# Mutations in a nanobody designed against YsnE

The target is the putative N-acetyltransferase YsnE from Rhodobacterales: MITVTPAAATDPEAVRLLDASQALMKQLYKPEENNFLSHAALSRPDIRFFLARSGDEVLGCGALQIKSGYGEIKSFYTDEAARGRGVGSALLTRIEDEARANALPILRLETGDALAAACRLYEARGYARCGAFGDYADNGVSVFMEKTLPPAQADAG

The starting nanobody, numbered sequentially rather than by an antibody scheme: QVQLVESGGGLVQAGGSLRLSCAASGFDFSDSAMHWYRQAPGKEREWVAAIAKIGDYTHYADSVKGRFTISRDNAKNTVYLQMNSLKPEDTAVYYCNVFLFSSSGTLENYWGQGTQVTVSS

Modelled complex:
């Protein structure tokens, strides 16, 4: 029912979701507390951007940024009307598969403490709180989480 | 068609070294991360090492960290596993592996035939 496929971050449907996500973050956090990637930055070669759909209906988006030794989940957003339909879980499944295909042993993310539904989803999918990573500073409102990805299933032989 | 062909296995005394090779074809090797797995008799296949597509990141199972080194040569479509300070518990069939997305978006495993490594005490 829900499919998650690669997409350009410049796709009009992607831009709509990214703008909606940014508008929400501006309501919740000060400019210096927001860690958005621009639409142009989401088109860089180290970014894998995805849209979640049901038929023609676009339900959400998310991206994987490939870094040395880990992947970072960016721009993760489910349309408000699509909540409770497993969209976030479907996006995470695809992003985790992409990370495994790129030999990334750990996924990490930064989110806001006011984004309780996102935090609950990550925790339900096996992510655990961690310290700030990479170039992030702990600003008191960011929540950092990570999940070790075991290698994709080995055959029982 | 995806093909992975391992070589370089053999019998070696504990403390010795071996270098495994995996020749790859039938997919875009330079755009793919590569893995080594191993399977000891009576055990499940276990992950050993991975290398990113450009070779800028490598990752190892704790049991081999510091002793094994994965590397790649994208011009030769070949991935290597240098195994040093070998122990009897390293005895296994070693497999090269790649994950590729099918046209339907499903992530699929591809394996070679394996190469036997036997470490005598």
């Amino acid at each position: 029912m829900i499919t998650v496929t690669p997409a350009a971050a410049t796709d009009p449907e992607a831009v709509r979701l990214l703008d909606a996500s940014q508008a929400l973050m501006k309501q919740l956090y000060k400019p210096e507390e927001n860690n958005f990637l621009s639409h142009a930055a989401l088109s860089r070669p180290d970014i894998r951007f995805f849209l979640a759909r049901s038929g023609d209906e676009v339900l959400g988006c998310g991206a994987l940024q490939i870094k040395s030794g880990y992947g970072e989940i960016k721009s993760f957003y489910t349309d408000e009307a699509a909540r409770g339909r497993g969209v976030g879980s479907a996006l995470l499944t695809r992003i985790e598969d992409e990370a495994r295909a790129n030999a990334l042993p750990i996924l990490r993310l930064e989110t806001g403490d006011a984004l309780a539904a996102a935090c609950r989803l990550y925790e339900a999918r096996g992510y655990a709180r961690c310290g700030a990573f990479g170039d992030y500073a702990d600003n008191g409102v960011s929540v950092f989480m990570e999940k070790t990805l075991p290698p994709a299933q080995a055959d029982a032989g | 068609q995806v093909q992975l062909v391992e070589s370089g296995g053999g019998l070696v005394q504990a403390g010795g070294s071996l270098r495994l090779s995996c020749a790859a074809s039938g997919f875009d090797f330079s755009d793919s991360a590569m893995h080594w797995y191993r399977q000891a008799p009576g055990k499940e296949r276990e992950w050993v090492a991975a290398i990113a597509k450009i070779g800028d990141y490598t990752h190892y199972a704790d049991s081999v960290k510091g002793r094994f080194t994965i590397s790649r040569d994208n011009a030769k479509n070949t991935v290597y596993l240098q195994m040093n300070s070998l122990k009897p518990e390293d005895t296994a069939v070693y497999y090269c592996n790649v994950f590729l997305f099918s046209s339907s978006g499903t992530l699929e495993n591809y394996w070679g035939q394996g190469t036997q490594v036997t470490v005598s005490s």

All the structures and outcomes here are computed predictions, untested by experiment.

1. We begin with p.Leu107His, and its predicted consequence for complex formation is a loss. In the starting design, our template, Leu107 of CDR3 rests against the target's helical Asp97. With histidine, the nanobody cannot be placed with confidence, so perhaps a polar ring fits this spot less well than leucine.

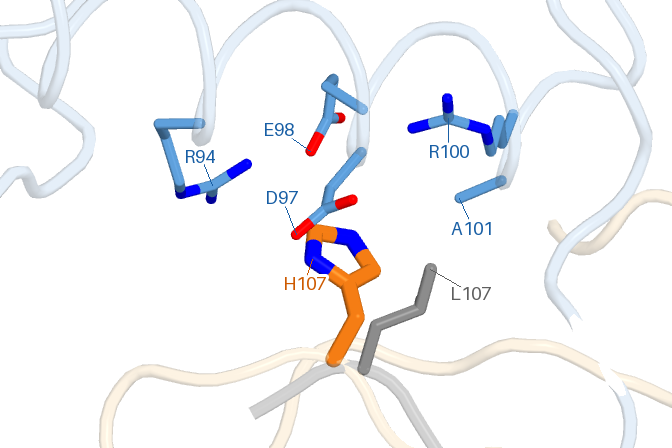
Here is p.Leu107His near target Asp97, Arg100 and Ala101, with the old side chain gray, the new one orange and target residues blue. Dashes in these pictures mark polar contacts in a single prediction; the description keeps to bonds found in a majority of the models.

2. In the p.Asp56Asn + p.Tyr57His + p.Phe101Leu variant, predicted recognition is poorer than in the template. In CDR2, Asp56 only grazes target Ser68, while Tyr57 lies on target Gly69 and Pro105. In CDR3, Phe101 covers target Arg94, Asp97, Glu98 and Ala101. No dependable complex emerges. Shrinking two aromatic side chains may cost packing, but we cannot separate the three mutations.

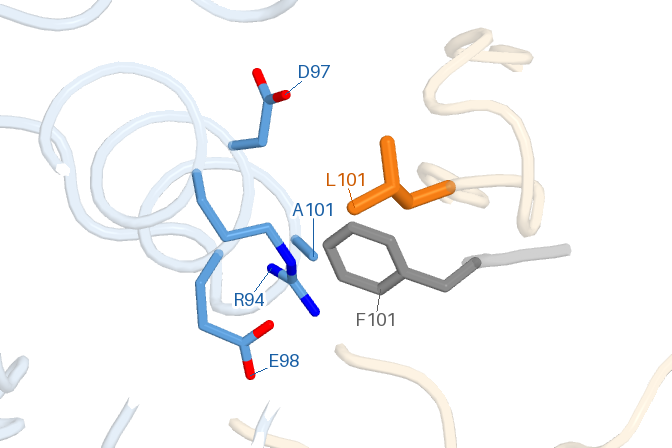
We see p.Phe101Leu beside target Arg94, Asp97, Glu98 and Ala101.

3. The p.Ala33Ile + p.His59Met + p.Phe99Val mutant is expected to bind less avidly than the template. Ala33 of CDR1 sits against target Asn102 and Ala103, His59 of CDR2 against target Pro105, and Phe99 of CDR3 against target Ala101 and Ala152. Changing all three loops leaves the binding mode uncertain, with no single mutation to blame.

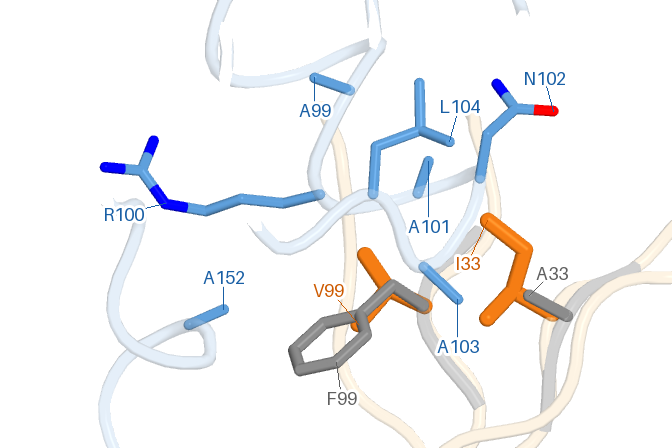
Laid onto the template's pose, p.Ala33Ile + p.Phe99Val appears with target Ala101, Asn102, Ala103 and Ala152.

4. For p.Leu107Ile, the modelled effect on complex formation is a loss. Isoleucine matches the size of the leucine lying on target Asp97 but branches closer to the backbone. No convincing arrangement is found, which suggests that shape matters here as well as hydrophobicity.

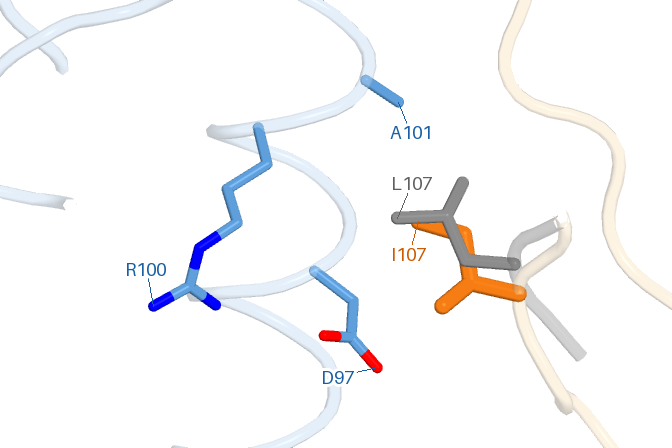
This is p.Leu107Ile with target Asp97, Arg100 and Ala101.

5. With p.Leu107Glu, computed recognition is poorer than with the template. A carboxylate replaces the hydrocarbon next to target Asp97, and the nanobody's placement becomes unreliable. Charge repulsion may contribute, although the histidine and isoleucine results suggest that losing leucine's fit could be enough.

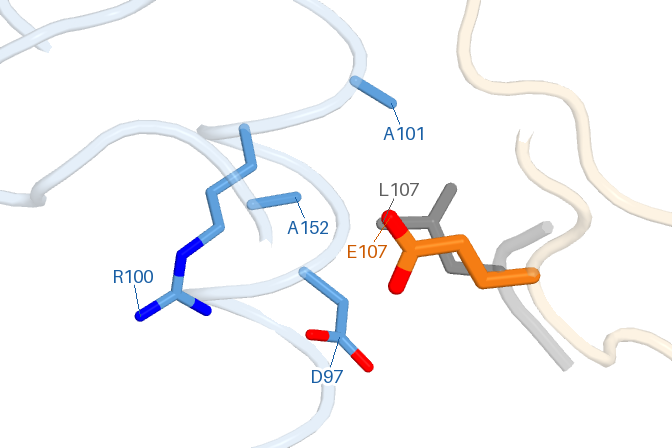
On the template's pose, p.Leu107Glu is drawn with target Asp97, Arg100, Ala101 and Ala152.

6. The p.His35Phe mutant is predicted to bind more avidly than the template, and replaces it. Either ring at this CDR1 position meets target Ala103, and the less polar phenylalanine plausibly suits that methyl group better. Elsewhere, binder Asp31 gains a salt bridge to target Arg48, while binder His59 leaves target Pro105 and binder Phe101 leaves target Ala101.

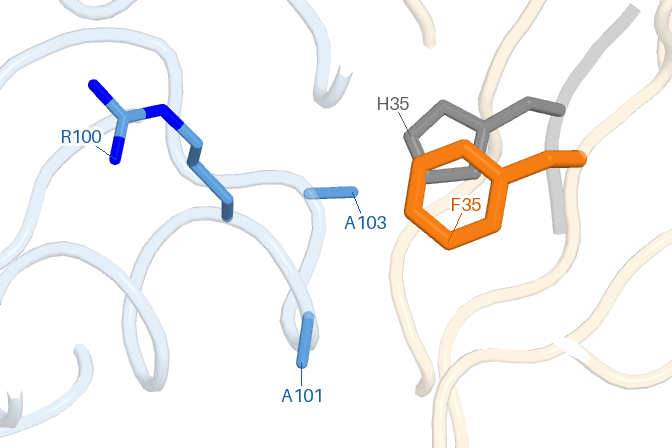
Here p.His35Phe appears beside target Arg100, Ala101 and Ala103.

7. Now p.Gly55Glu, and its predicted consequence for complex formation: a gain. Gly55 in CDR2 has no persistent partner, whereas glutamate reaches target Ser68, lying against it and forming a hydrogen bond. Binder His59 also returns to target Pro105 and bonds to the backbone of target Ala103. The added polar reach probably helps, and Glu55 joins Phe35 in the template.

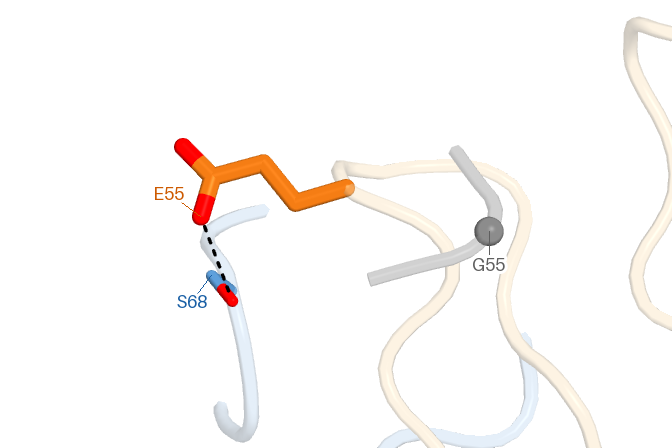
We see p.Gly55Glu and target Ser68, with the old binder laid onto the new pose.

8. In the p.Ala52Arg + p.Tyr57Phe variant, modelled recognition is far poorer than in the template. Ala52 of CDR2 just brushes target Asn102 and Ala103, and binder Tyr57 covers target Gly69 and Pro105. The variant adds a long cation, removes a hydroxyl and yields no trustworthy complex. This pair alone cannot tell us which change matters.

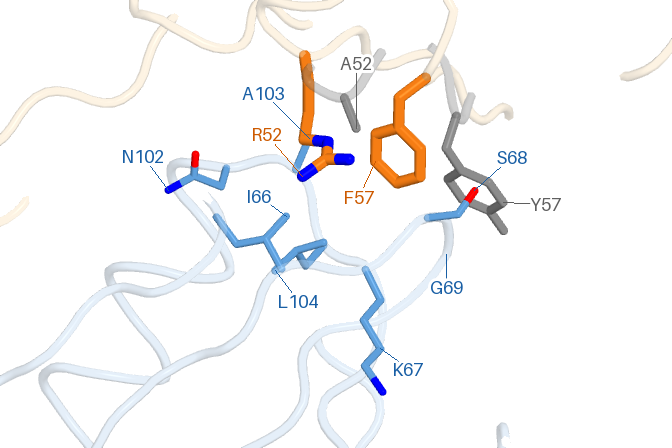
This view shows p.Ala52Arg + p.Tyr57Phe with target Ile66 through Gly69 and Asn102 through Leu104.

9. The p.Ala33Val + p.Phe101Tyr mutant is expected to bind far less avidly than the template. Valine adds bulk where alanine meets target Asn102 and Ala103, and tyrosine adds a hydroxyl to the ring lying on target Arg94, Asp97 and Glu98. Crowding at either site is conceivable, but the resulting geometry is too uncertain to say.

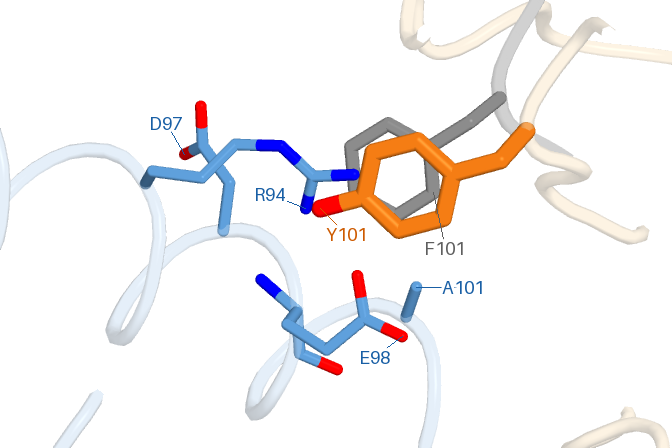
Overlaid on the template's pose, p.Phe101Tyr is shown with target Arg94, Asp97, Glu98 and Ala101.

10. For p.Ala52Arg alone, the computed effect on complex formation is a large loss. Alanine's glancing contact with target Asn102 and Ala103 gives way to an unresolved binding mode. Arginine therefore does harm without Phe57, perhaps because this template cannot accommodate its length or charge.

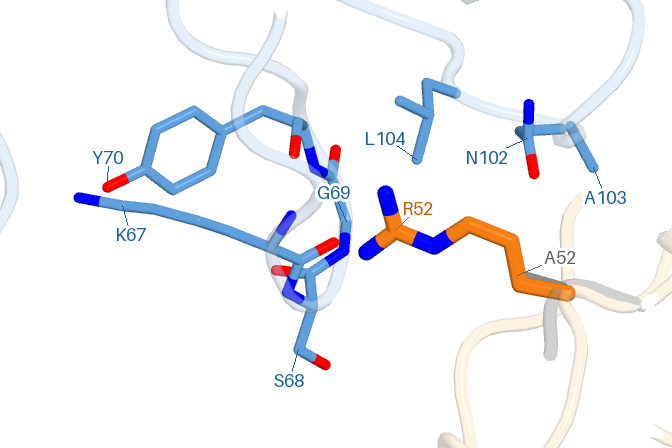
Set onto the template's pose, p.Ala52Arg appears near target Lys67, Ser68, Asn102 and Ala103.

11. With p.Phe35His, predicted recognition is far poorer than with the template. This reversion removes the phenyl ring from target Ala103, and the nanobody has no well-defined position even with Glu55 present. That supports a preference for a nonpolar ring, though the contacts do not explain the size of the drop.

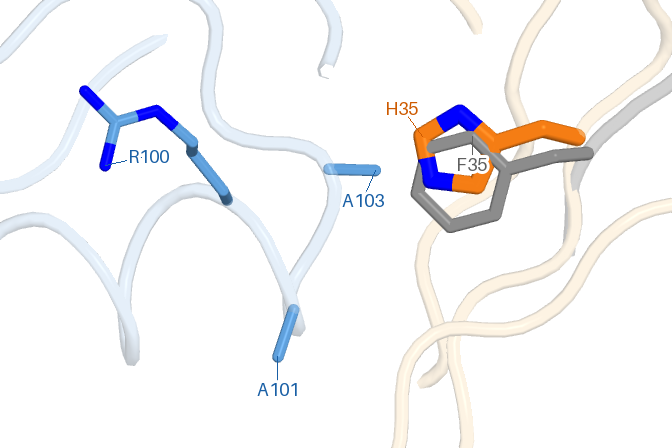
Here is p.Phe35His with target Arg100, Ala101 and Ala103.

12. The p.Ile51Arg mutant is predicted to bind less avidly than the template. Ile51 in CDR2 hardly reaches target Ala103, and arginine finds no lasting partner. So small a contact explains little; isoleucine may instead support the loop's own structure.

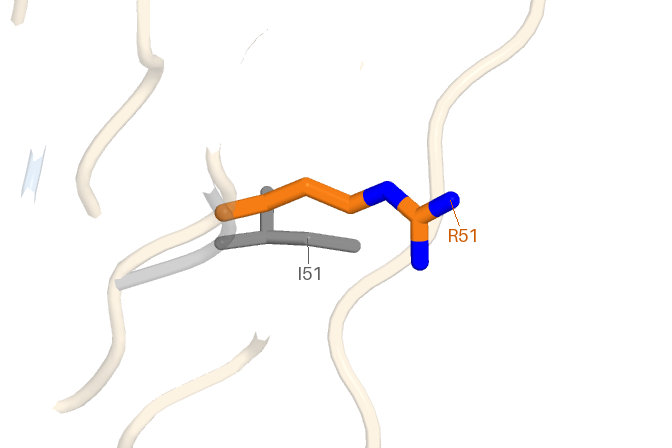
This is p.Ile51Arg, with no target residue near enough to draw.

13. Take p.Ala52Arg + p.Phe99Arg + p.Thr106Arg, and its predicted consequence for complex formation: a large gain. Where alanine only skimmed the surface, Arg52 lies along target Ile66 and Asn102 and hydrogen-bonds to the backbone of target Lys67, Ser68 and Asn102. Arg99 keeps phenylalanine's contact with target Ala101, gives up target Ala152, and bonds to the backbone of target Arg100 and Gln153. Arginine's long reach and many donors suit such backbone sites. CDR3 position 106 has no stable contact before or after.

Around them, binder Ile54 meets target Asp46, and binder Glu55 meets target Lys67 while nearing the like-charged Asp46. Binder Lys53 is no longer close to the target's positive Arg48, binder Ala33 leaves target Ala103, and binder His59 loses its bond there. Since Arg52 alone is harmful, its fit seems to depend on one or both CDR3 mutations, more plausibly Arg99. All three enter the template.

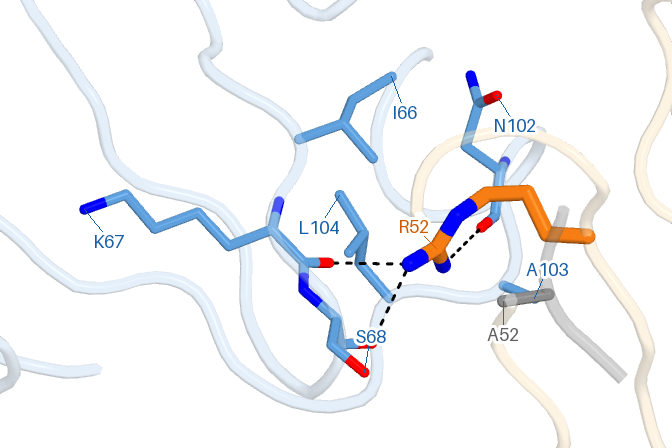
We see p.Ala52Arg among target Ile66, Lys67, Ser68 and Asn102.

14. In the p.Asp56Phe + p.Leu107Asn variant, modelled recognition is far poorer than in the template. Neither residue at position 56 steadily engages the target, and Asn107 retains only a trace of leucine's contact with target Asp97. Binder Arg52 loses target Ile66 and its bond to target Asn102, and binder Ile54 leaves target Asp46. Binder Phe35 and Phe101 pick up target Ala101, but binder Lys53 again nears target Arg48. Losing Leu107 fits the earlier pattern, although Phe56 may contribute.

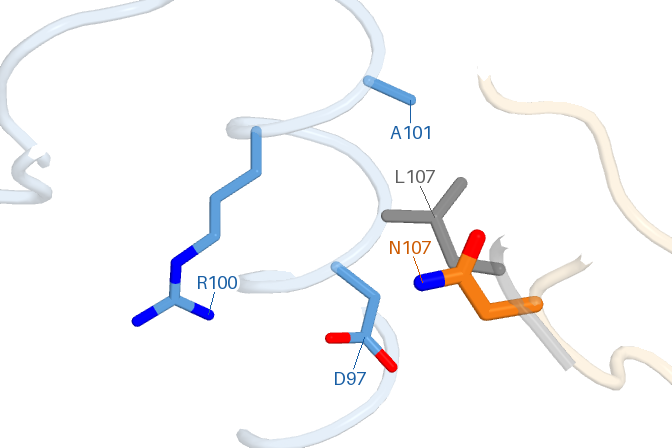
Here p.Leu107Asn is drawn with target Asp97, Arg100 and Ala101.

15. The p.Ile54Leu mutant is expected to bind less avidly than the template. Ile54 of CDR2 nestles against target Asp46 and Ile66, while leucine holds neither. Binder Arg52 also loses its bond to target Asn102, and binder Glu55 parts from target Lys67 and Asp46. Moving one branch point apparently unsettles the neighbouring loop residues.

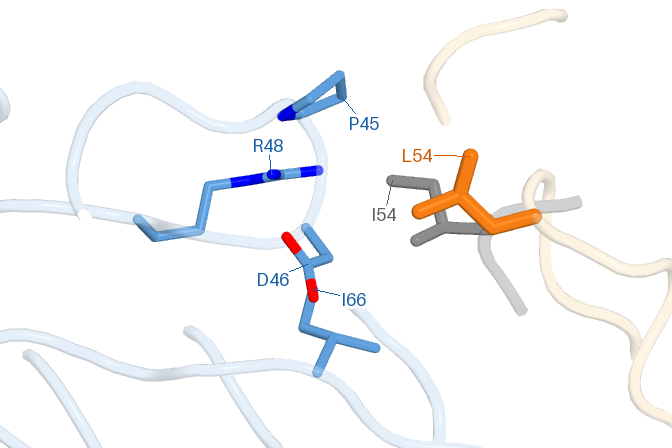
This view shows p.Ile54Leu with target Pro45, Asp46, Arg48 and Ile66.

16. For p.Lys53Thr + p.Tyr57Phe, the computed effect on complex formation is a gain. Phe57 keeps tyrosine's contacts with target Ser68 and Gly69 and adds target Pro105, a natural partner for a nonpolar ring. Binder Glu55 reaches target Ile66, and the backbone of binder Asp56 bonds to target Ser68. CDR2 position 53 has no regular partner either way, though threonine removes a charge that sometimes approaches target Arg48. Either mutation could be responsible, and both are carried forward.

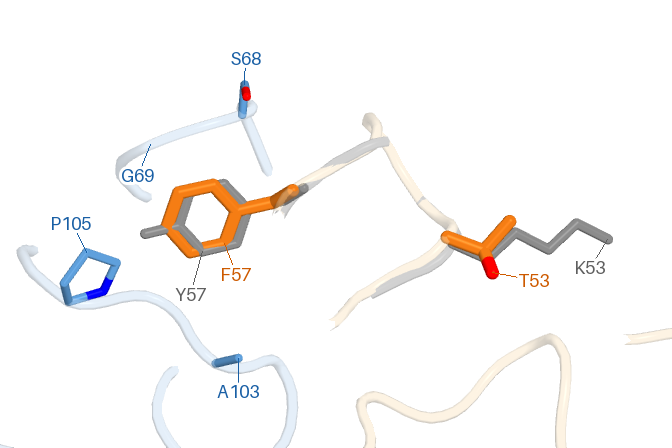
Here is p.Lys53Thr + p.Tyr57Phe with target Ser68, Gly69, Ala103 and Pro105.

17. With p.Arg52His + p.Asn109Gln, predicted recognition is far poorer than with the template. His52 keeps the bond to target Asn102 and touches target Leu104, but loses target Ile66 and the bonds to target Lys67 and Ser68. Binder Glu55 also withdraws from target Asp46, Ile66 and Lys67. In CDR3, Gln109 bonds to the backbone of target Gln153 where asparagine had no firm contact, and binder His59 regains target Ala103. Histidine's shorter reach probably outweighs these additions, though it is not tested alone.

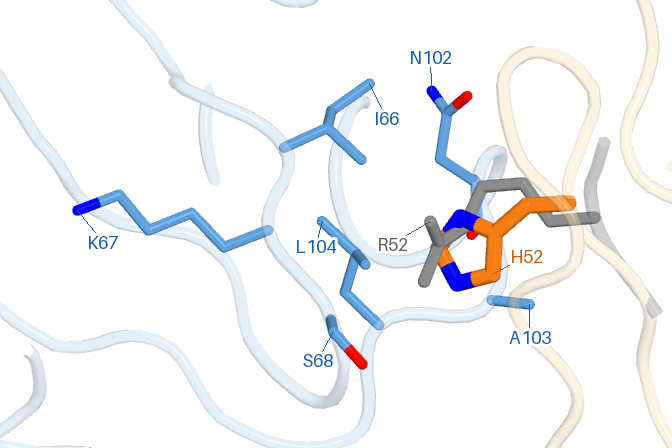
We see p.Arg52His beside target Ile66, Lys67, Ser68, Asn102 and Leu104.

The best design overall is therefore variant 16, carrying p.His35Phe + p.Ala52Arg + p.Lys53Thr + p.Gly55Glu + p.Tyr57Phe + p.Phe99Arg + p.Thr106Arg. Its interface is modelled with confidence, and it is predicted to bind far better than the starting nanobody.

Its sequence is: QVQLVESGGGLVQAGGSLRLSCAASGFDFSDSAMFWYRQAPGKEREWVAAIRTIEDFTHYADSVKGRFTISRDNAKNTVYLQMNSLKPEDTAVYYCNVRLFSSSGRLENYWGQGTQVTVSS

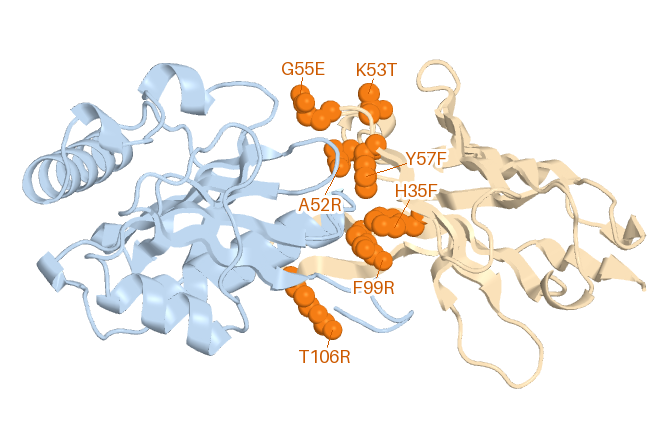
The whole complex shows the target in pale blue and the binder in pale orange, with side chains changed from the start as orange spheres.

So what does this target want from a binder? The predictions favor long hydrogen-bond donors at binder positions 52 and 99: Arg52 spans the target backbone at Lys67, Ser68 and Asn102, and Arg99 meets it at Arg100. That benefit is seen only as a set, together with Arg106.

Around them, the predictions favor closely fitted nonpolar side chains: Phe35 on target Ala103, Ile54 on target Asp46 and Ile66, Phe57 on target Gly69 and Pro105, and Phe101 and Leu107 on the target helix around Asp97. They also favor glutamate over glycine at binder position 55, which ends up beside target Lys67. Binder Asp31 pairs with target Arg48, and framework Tyr37, Arg45, Trp47 and Trp111 hold the target's Pro151, Ala152 and Ala154.

The predictions argue against replacing the binder's Leu107 or Ile54, even with an isomer, and against histidine at 35, arginine at 51, or arginine at 52 on its own. More tentatively, because those mutations come only in combinations, they favor keeping position 33 small, position 101 a phenylalanine, and Arg52 at its full length once its partners are in place.